The target was a hemerythrin domain-containing protein from a Candidatus Bathyarchaeota archaeon: MKVINLTKIDPISQFRSEHVKIRDALLDLIDAINKRDAPKALEILSQLNVIVGPHFRWEEESLYPVMERFFGRQYLEYLLSAHDRIVRRAKDLLEILSVKEIKPEQAETLSSIVRNEIIPHTIECDGISLFAEKLSEEEMEKLRNDLERTHKEGVPLLEWAEKIKDEERIRRGLKARALT

The starting binder was a nanobody (VHH): QVQLQESGGGLVAAGGSLRLSCAASGNIGTFMAVGWYRQAPGKERELVASIIVYGKTNYADSVKGRFTISRDNAKNTVYLAMASLKPEDTAVYYCAAAKRYKSLSGDYKEEEYDYWGQGTQVTVSS

Predicted complex (target, then binder):
């Protein structure tokens, strides 16, 4: 067990607590969708945009590279391509939920997307932290510094996705599909 | 219940620069769009620049290359950097925010902005 200075952020604890917030927001989103409450669903999505942006960025720039020696490149590329799919689904949700009325069949489809495609990634990604005890002090310092930077900058998910949208993200997605 | 506050207006000589700030009471990352509008005496209010949730920016033709809209998420502020100012840029400048989502193009009409600031005067002298 590492001794953490109370004035320093524990990046693994912060990471896990963000997953708790994201999980709870995703469950609330499913509930709003099932009640066909589009304004509430959009409000929750806008909050997720703010929370998930720095979270994804930190994973992509810091956590996944640090964890590559444990999980290998192929699995981390799969997680990266899941980020691309989640962004696509977030855009789909925004588009559909911006209409005046959610029909019952739409509610079922949308809540299924959240439950089956988005929530499972949160579980998979949280599980990576099982290897936190194996990280060196240098690796933990990198994770902490990068978390502070990414969260201070606070780039929301949809803006972050556009910043990194291009050949690299598309190529990562194509690799993941080829491996499955 | 969002409140927007503009600042940074004032009197400036032609060719000069100003930077307007729009501070919000809520997190600006939750807005689908933020725009700067201006209204000169005797004219209709017009869009100057906008930035949408994706980060894409849009500018009126009259200000392209001279004005830059930006969003600083850390400071929870949207800026309008104005350079090479001309007397015809004289107007009251308004910050506006929208919560409604449209599409990736992000071309919001004036009526689709839900929240408006009080405005800040920019005066460009010859």
């Amino acid at each position: 067990m590492k001794v953490i200075n109370l004035t320093k952020i524990d990046p693994i604890s912060q990471f896990r607590s963000e997953h708790v917030k994201i999980r709870d927001a995703l469950l609330d989103l499913i509930d709003a969708i099932n009640k066909r409450d589009a304004p509430k669903a959009l409000e929750i999505l806008s909050q997720l945009n703010v929370i998930v942006g720095p979270h994804f960025r930190w994973e992509e720039e810091s956590l996944y590279p640090v964890m590559e020696r444990f999980f290998g490149r192929q699995y981390l590329e799969y997680l990266l391509s899941a980020h691309d799919r989640i962004v696509r689904r977030a855009k789909d949700l925004l588009e559909i939920l911006s209409v005046k009325e959610i029909k019952p069949e739409q509610a079922e489809t949308l809540s299924s997307i959240v439950r089956n495609e988005i929530i499972p990634h949160t579980i998979e990604c949280d599980g990576i932290s099982l290897f936190a005890e194996k990280l060196s002090e240098e690796e933990m310092e990198k994770l902490r510094n990068d978390l502070e930077r990414t969260h201070k900058e606070g780039v929301p998910l949809l803006e972050w996705a556009e910043k990194i949208k291009d050949e690299e993200r598309i190529r990562r997605g194509l690799k993941a599909r080829a491996l499955t | 219940q969002v409140q927007l506050q503009e600042s940074g207006g004032g009197l400036v000589a032609a060719g000069g620069s100003l930077r307007l700030s729009c501070a919000a009471s809520g997190n600006i990352g939750t807005f689908m769009a933020v725009g700067w509008y201006r209204q000169a005496p005797g004219k209709e209010r017009e869009l100057v620049a906008s930035i949408i949730v994706y980060g894409k920016t849009n500018y009126a033709d009259s200000v392209k290359g001279r004005f830059t809209i930006s969003r600083d998420n850390a400071k929870n502020t949207v800026y309008l950097a104005m350079a090479s100012l001309k007397p015809e840029d004289t107007a009251v400048y308004y910050c506006a925010a929208a919560k409604r989502y449209k599409s990736l193009s992000g071309d919001y009409k004036e009526e689709e902005y839900d929240y408006w600031g009080q405005g800040t005067q920019v005066t460009v002298s010859s």

The site was mostly helical and spanned target residues 42–50, 91–98 and 152–162, with both chains numbered sequentially rather than by an antibody scheme. In the binder's first recognition loop, CDR1, Asn27 rested on target Val50, Thr30 met target Ser46, and the Gly29 backbone hydrogen-bonded to target Asn49. In CDR2, Val53 and Tyr54 shared target Leu158, and the tyrosine also reached target Lys91 and Glu162. Framework Arg71 formed a salt bridge with target Glu159, while framework Asn73 lay against target Gly154 and Pro156. In CDR3, Tyr101 covered target Leu94, Glu95 and Ser98, and Leu104 met target Lys91. All structures and effects on binding were computed, not measured, and reflect a prediction model's judgment of the interface.

The first design changed tyrosine 101 to tryptophan and was a poorer predicted binder than the start, which remained the incumbent, or best design so far. The tyrosine had hydrogen-bonded to target Glu95 and, through its backbone, to target Ser98. With the larger indole ring, the binder could not be placed reliably.

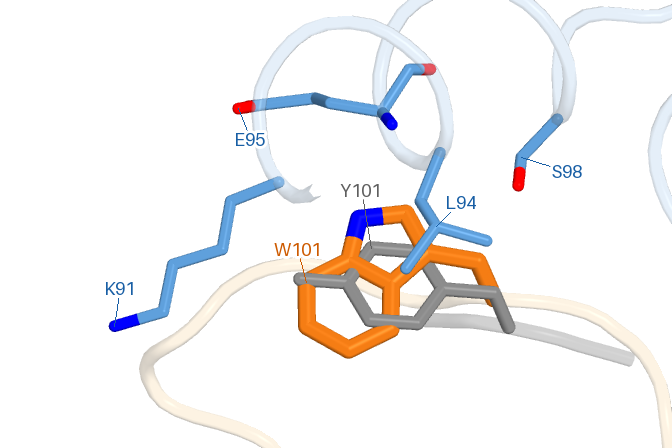
Tyrosine 101 to tryptophan near target Lys91, Leu94, Glu95 and Ser98, with the old side chain gray, the new one orange and target residues blue. Only one of the repeated predictions is pictured each time, with dashes for its possible hydrogen bonds; some don't hold up in repeat predictions, and the text doesn't count them.

Mutating leucine 104 to proline in CDR3 gave a better predicted binder, which became the incumbent. The contact with target Lys91 disappeared and proline made no steady replacement, but Met32 in CDR1 gained a hydrophobic contact with target Leu94. Proline restricts the backbone, so the benefit may have come from loop shape.

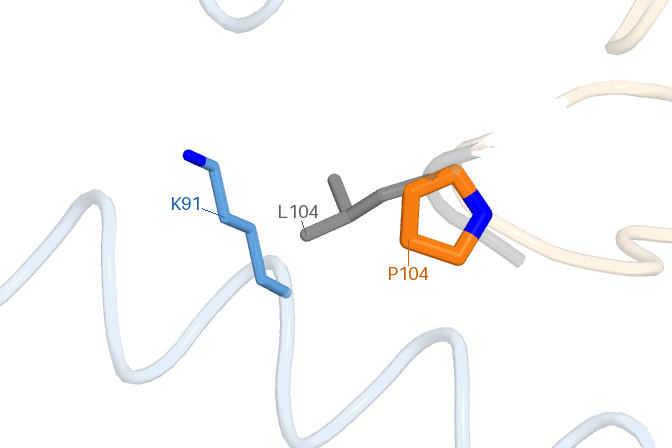
Leucine 104 to proline beside target Lys91.

The next design combined asparagine 27 to tryptophan with tyrosine 101 to leucine, and was a much poorer predicted binder. The old residues had touched target Val50 and the target helix bearing Leu94, respectively. No dependable complex emerged, so the effect of added bulk in CDR1 could not be separated from that of losing a ring in CDR3.

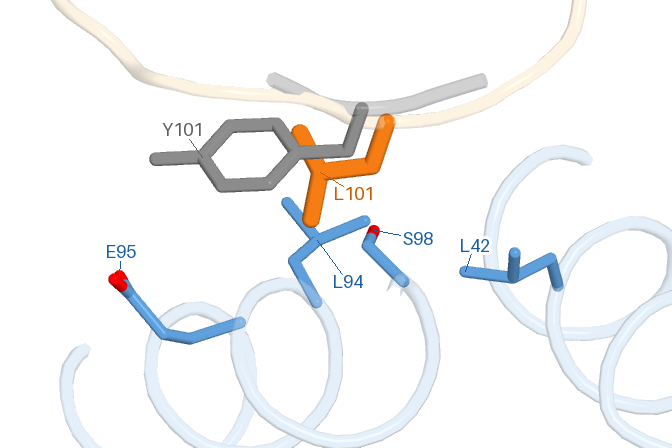
Tyrosine 101 to leucine, overlaid on the earlier design's pose, with target Leu42, Leu94, Glu95 and Ser98.

Tyrosine 101 to tryptophan, now alongside binder Pro104, made a poorer predicted binder than the incumbent. The indole still lay on target Leu94 and Glu95 but lacked the tyrosine's packing and backbone hydrogen bond with target Ser98. Binder Met32 also lost target Leu94, suggesting that the larger ring fitted awkwardly in this version of the loop.

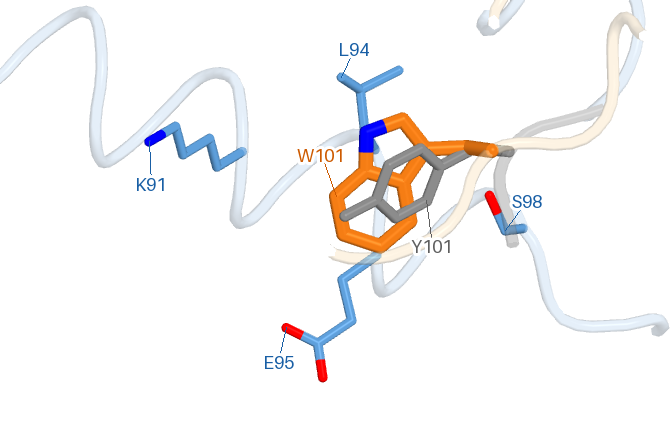
Tyrosine 101 to tryptophan with target Lys91, Leu94, Glu95 and Ser98.

Pairing tyrosine 101 to tryptophan with serine 103 to glycine produced a better predicted binder, and both CDR3 mutations were carried forward. Trp101 now covered target Leu94, Glu95 and Ser98 and hydrogen-bonded to the glutamate, while binder Tyr54 gained target Leu94. Neither serine nor glycine touched the target steadily, yet that exchange alone distinguished this design from the previous one. Glycine, small and flexible, probably let the loop accommodate the indole.

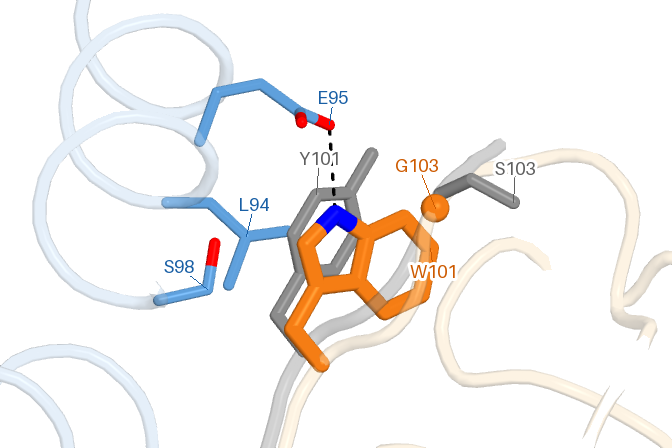
Tyrosine 101 to tryptophan and serine 103 to glycine near target Leu94, Glu95 and Ser98.

Glycine 29 to arginine, threonine 30 to leucine and glutamate 112 to aspartate together yielded a far poorer predicted binder. In a shifted pose, Arg29 of CDR1 lay against target Val50 and Pro156 and hydrogen-bonded to the backbone of target Gly154, while its neighbor traded target Ser46 for Gln47. Binder Asn27 lost target Val50, and binder Asn73 lost both target Pro156 and a hydrogen bond it had made to target Glu159. Position 112 in CDR3 had no steady contact before or after.

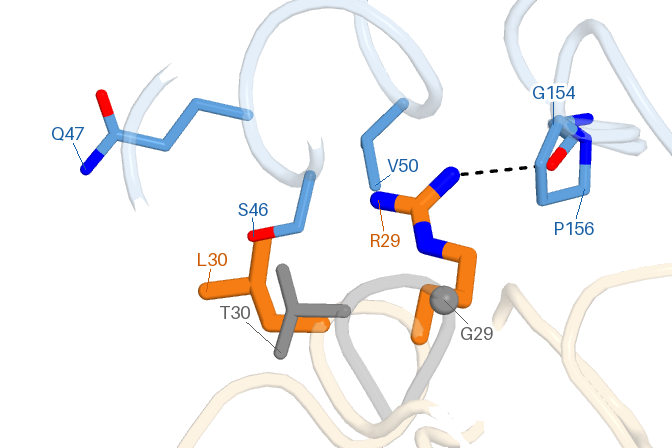
Glycine 29 to arginine and threonine 30 to leucine with target Ser46, Gln47, Val50, Gly154 and Pro156.

With threonine 30 to leucine alone, the design was a poorer predicted binder. The longer side chain kept target Ser46 and added target Gln47, but binder Gly29 lost its backbone hydrogen bond to target Asn49. Nonpolar packing against two polar residues apparently did not repay that loss.

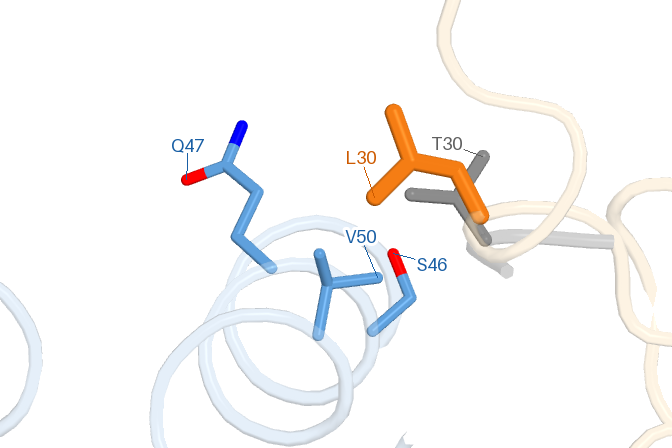
Threonine 30 to leucine beside target Ser46, Gln47 and Val50.

Combining glycine 29 to arginine with threonine 30 to leucine gave a much poorer predicted binder. The arginine again reached target Val50, Gly154 and Pro156, and the leucine spread across target Ser46, Gln47 and Val50. Binder Asn27 and Asn73, however, lost the same contacts as in the triple mutant. The aspartate had therefore not been necessary for a large decline.

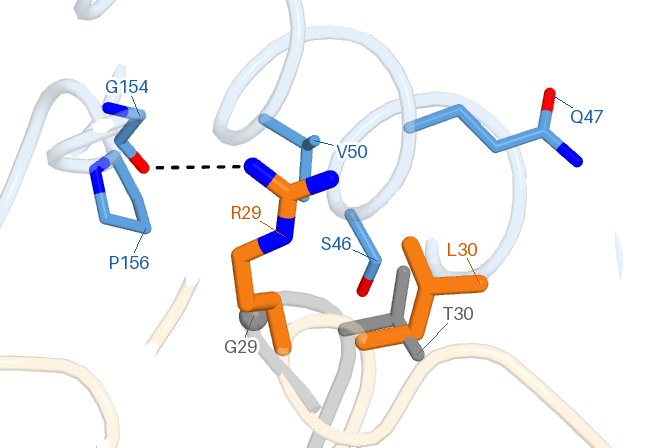
Glycine 29 to arginine and threonine 30 to leucine near target Ser46, Gln47, Val50, Gly154 and Pro156.

A design carrying asparagine 27 to isoleucine, valine 53 to leucine and tyrosine 54 to glutamate was a far poorer predicted binder. Its position on the target was uncertain. In the incumbent, the CDR2 tyrosine had spanned target Lys91, Leu94, Leu158 and Glu162. A carboxylate would plausibly be ill suited to those leucines and the nearby negative charge, although no mutation was tested separately.

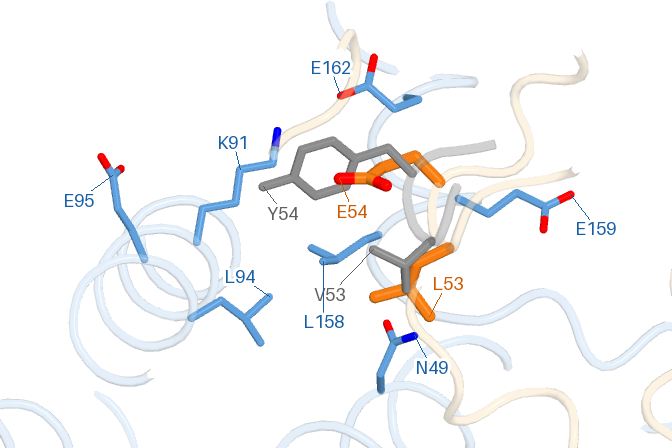
Tyrosine 54 to glutamate and valine 53 to leucine among target residues including Lys91, Leu94, Leu158 and Glu162.

By itself, glycine 29 to arginine made a much poorer predicted binder. A long, charged residue replaced the small one whose backbone had bonded to target Asn49, and the modelled complex was too uncertain to show what followed.

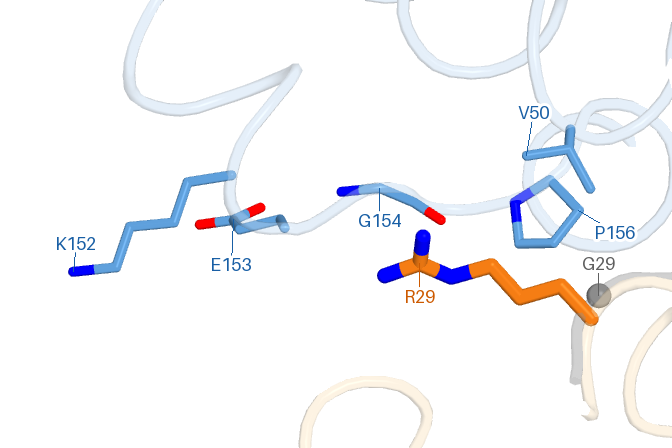
Glycine 29 to arginine with target Val50, Lys152, Glu153, Gly154 and Pro156.

Changing threonine 30 to isoleucine, tryptophan 101 to valine and glutamate 111 to serine resulted in a far poorer predicted binder. Valine retained the tryptophan's three packing partners, but its side chain could not hydrogen-bond to target Glu95. The pose shifted: binder Ile30 met target Glu43, and binder Asn27 and Gly29 left their old partners to bond with target Ser46. Position 111 in CDR3 made no steady contact either way, and the decline could not be assigned to one mutation.

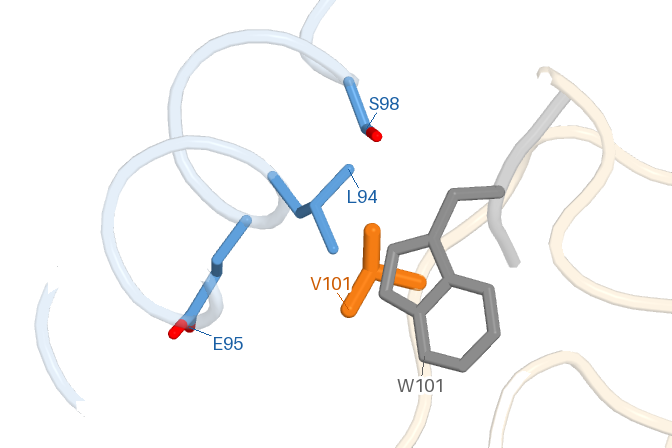
Tryptophan 101 to valine beside target Leu94, Glu95 and Ser98.

Glycine 29 to arginine, threonine 30 to leucine and lysine 102 to valine together gave a better predicted binder, and all three entered the incumbent. The arginine and leucine made the same contacts as in their double mutant, and binder Asn27 and Asn73 again gave up their old ones. This time, though, Asn73 formed new hydrogen bonds to the backbone of target Glu153 and Gly154. Only Val102 in CDR3 separated the two designs, so it accounted for the reversal. Like the lysine, it had no steady target contact, which suggested an indirect effect, perhaps on how the loops were seated.

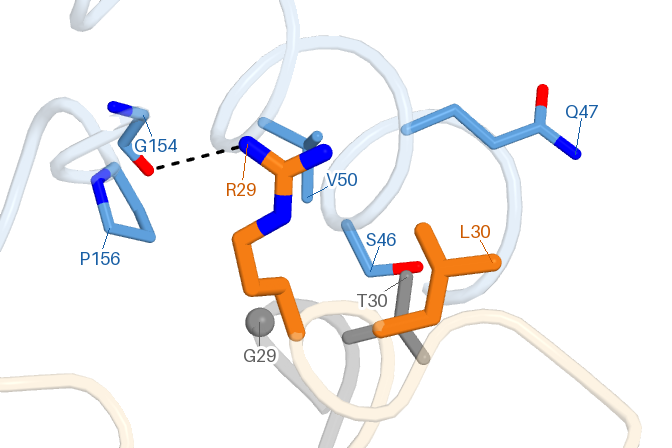
Glycine 29 to arginine and threonine 30 to leucine beside target Ser46, Gln47, Val50, Gly154 and Pro156.

Methionine 32 to tyrosine with proline 104 to asparagine produced a much poorer predicted binder. The flexible CDR1 methionine had bridged target Leu42 and Leu94, while the proline had only grazed target Glu95. A bulky ring or a looser CDR3 could have been responsible, but no trustworthy pose was available to distinguish them.

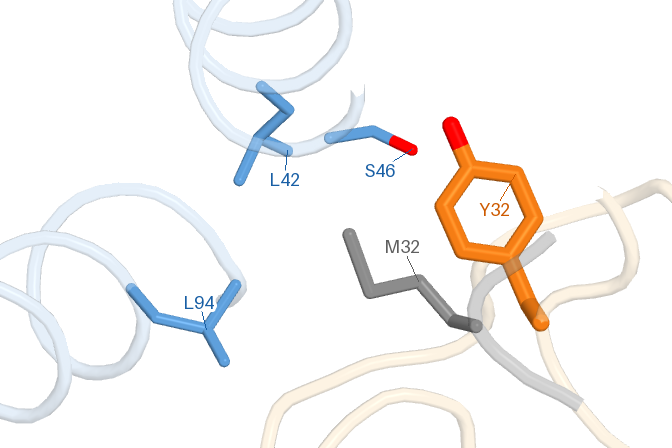
Methionine 32 to tyrosine near target Leu42, Ser46 and Leu94.

Mutating tyrosine 54 to glycine left a far poorer predicted binder. The ring had lain across target Lys91, Leu94, Leu158 and Glu162, whereas glycine merely brushed target Leu158, Glu159 and Glu162. Binder Val53 also lost its packing and binder Asn73 its hydrogen bonds, suggesting that the ring helped anchor this side of the interface.

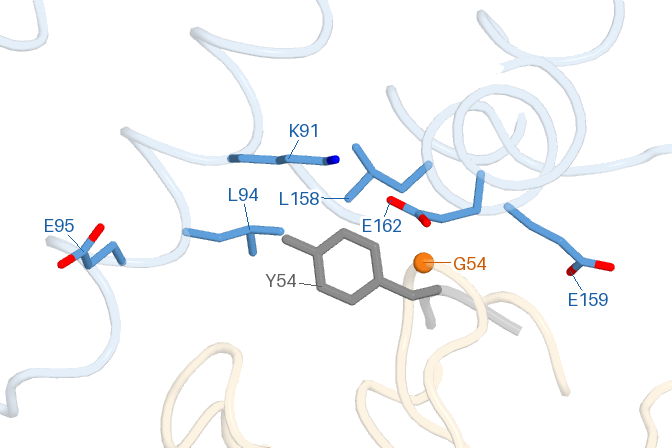
Tyrosine 54 to glycine among target residues including Lys91, Leu94, Leu158 and Glu162.

The design with glycine 103 to leucine was a much poorer predicted binder. Leucine made only glancing contact with target Leu94, Glu95 and Ser98. Meanwhile, binder Met32 and Tyr54 both lost target Leu94, and binder Trp101 lost its hydrogen bond to target Glu95. This supported the inference that the indole needed the room or flexibility of a nearby glycine.

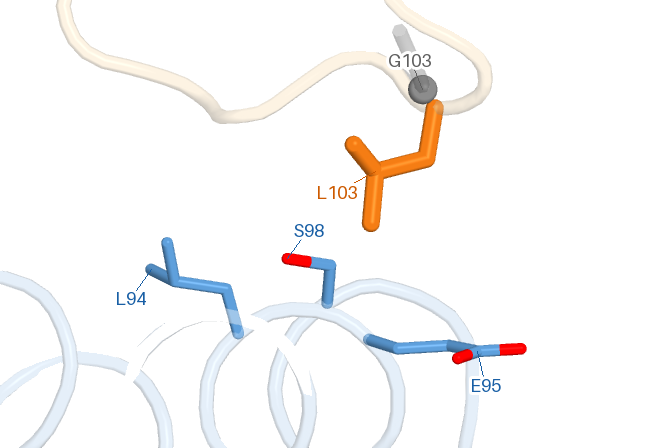
Glycine 103 to leucine with target Leu94, Glu95 and Ser98.

Reverting proline 104 to leucine gave a far poorer predicted binder. Either residue only skimmed target Glu95, but with leucine, binder Met32 lost target Leu94 and binder Tyr54 lost target Lys91 and Leu94. Once more, proline seemed to act by organizing other residues' contacts.

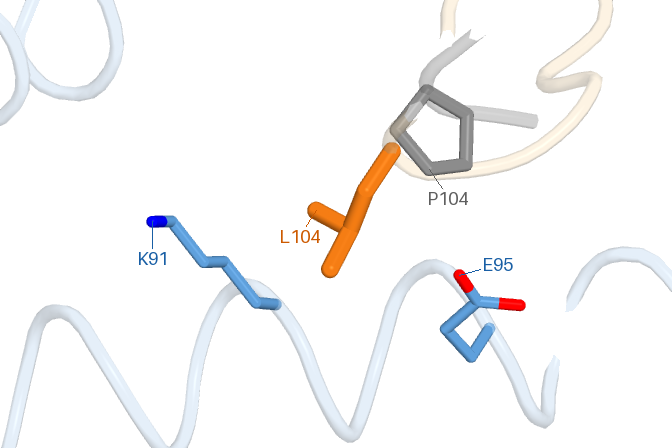
Proline 104 to leucine near target Lys91 and Glu95.

Arginine 29 to leucine combined with tyrosine 54 to serine made a poorer predicted binder. Leucine kept target Pro156 but lost target Val50 and, lacking a side-chain donor, the hydrogen bond to target Gly154. Serine scarcely reached the surface the tyrosine had covered. The contacts did not explain why this decline was milder than with glycine at position 54.

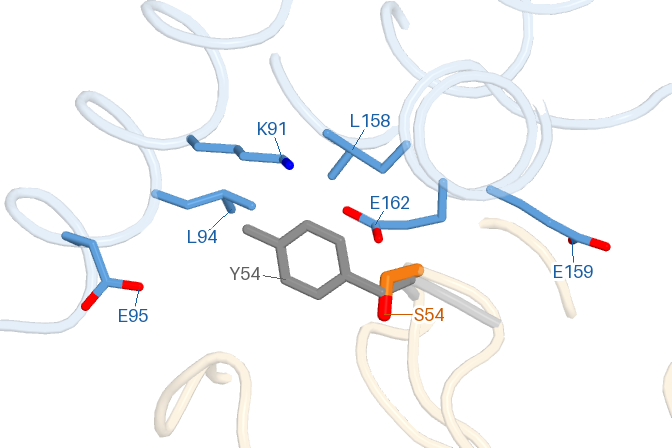
Tyrosine 54 to serine among target residues including Lys91, Leu94, Leu158 and Glu162.

With leucine 30 to phenylalanine and glycine 103 to lysine, the design was a much poorer predicted binder. The leucine had fitted against target Ser46, Gln47 and Val50, but no reliable placement showed whether a ring could do so. Losing the glycine may have contributed, as the earlier leucine substitution there suggested.

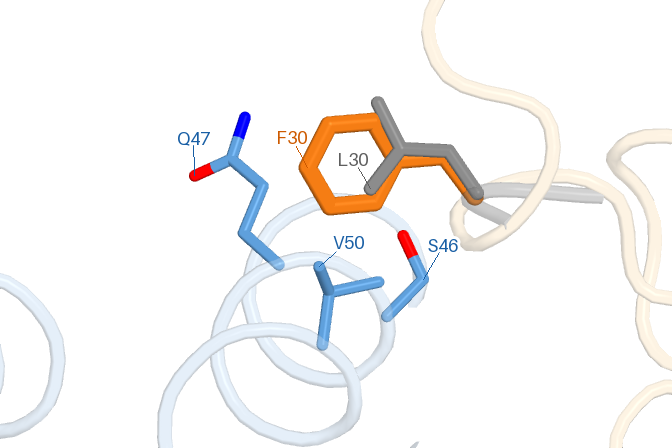
Leucine 30 to phenylalanine, overlaid on the earlier design's pose, with target Ser46, Gln47 and Val50.

The best design overall carried glycine 29 to arginine, threonine 30 to leucine, tyrosine 101 to tryptophan, lysine 102 to valine, serine 103 to glycine and leucine 104 to proline. It was a far better predicted binder than the start, with a confidently modelled interface.

Its sequence was: QVQLQESGGGLVAAGGSLRLSCAASGNIRLFMAVGWYRQAPGKERELVASIIVYGKTNYADSVKGRFTISRDNAKNTVYLAMASLKPEDTAVYYCAAAKRWVGPSGDYKEEEYDYWGQGTQVTVSS

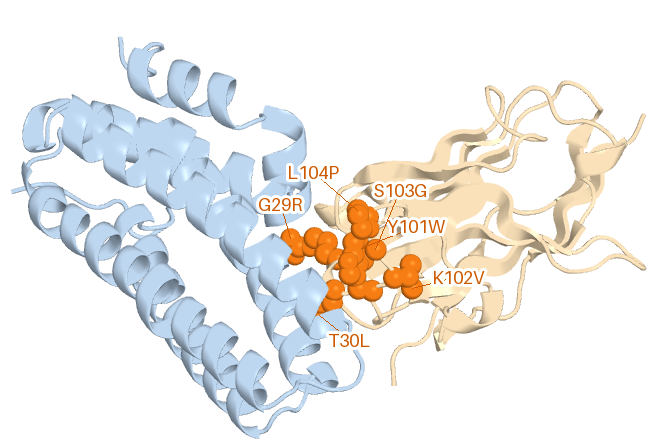
The whole final complex, with the target pale blue, the binder pale orange and side chains that differ from the start as orange spheres.

The predictions favored a binder that surrounded target Leu94 with a flexible hydrophobic side chain, Met32, and two aromatic ones, Tyr54 and Trp101, while binder Val53 and Tyr54 covered target Leu158. Polar contacts completed the interface: binder Trp101 with target Glu95, binder Arg71 with target Glu159, and binder Arg29 and Asn73 with the target backbone around Gly154. Binder Leu30 added aliphatic packing along the target helix from Ser46 to Val50.

These preferences depended on CDR3 residues that made little contact themselves. Proline was favored at binder position 104, Trp101 only alongside Gly103, and the Arg29–Leu30 pair only with Val102. The predictions argued against introducing those contact residues without their supporting partners, removing the ring at position 54, or adding bulk at position 103.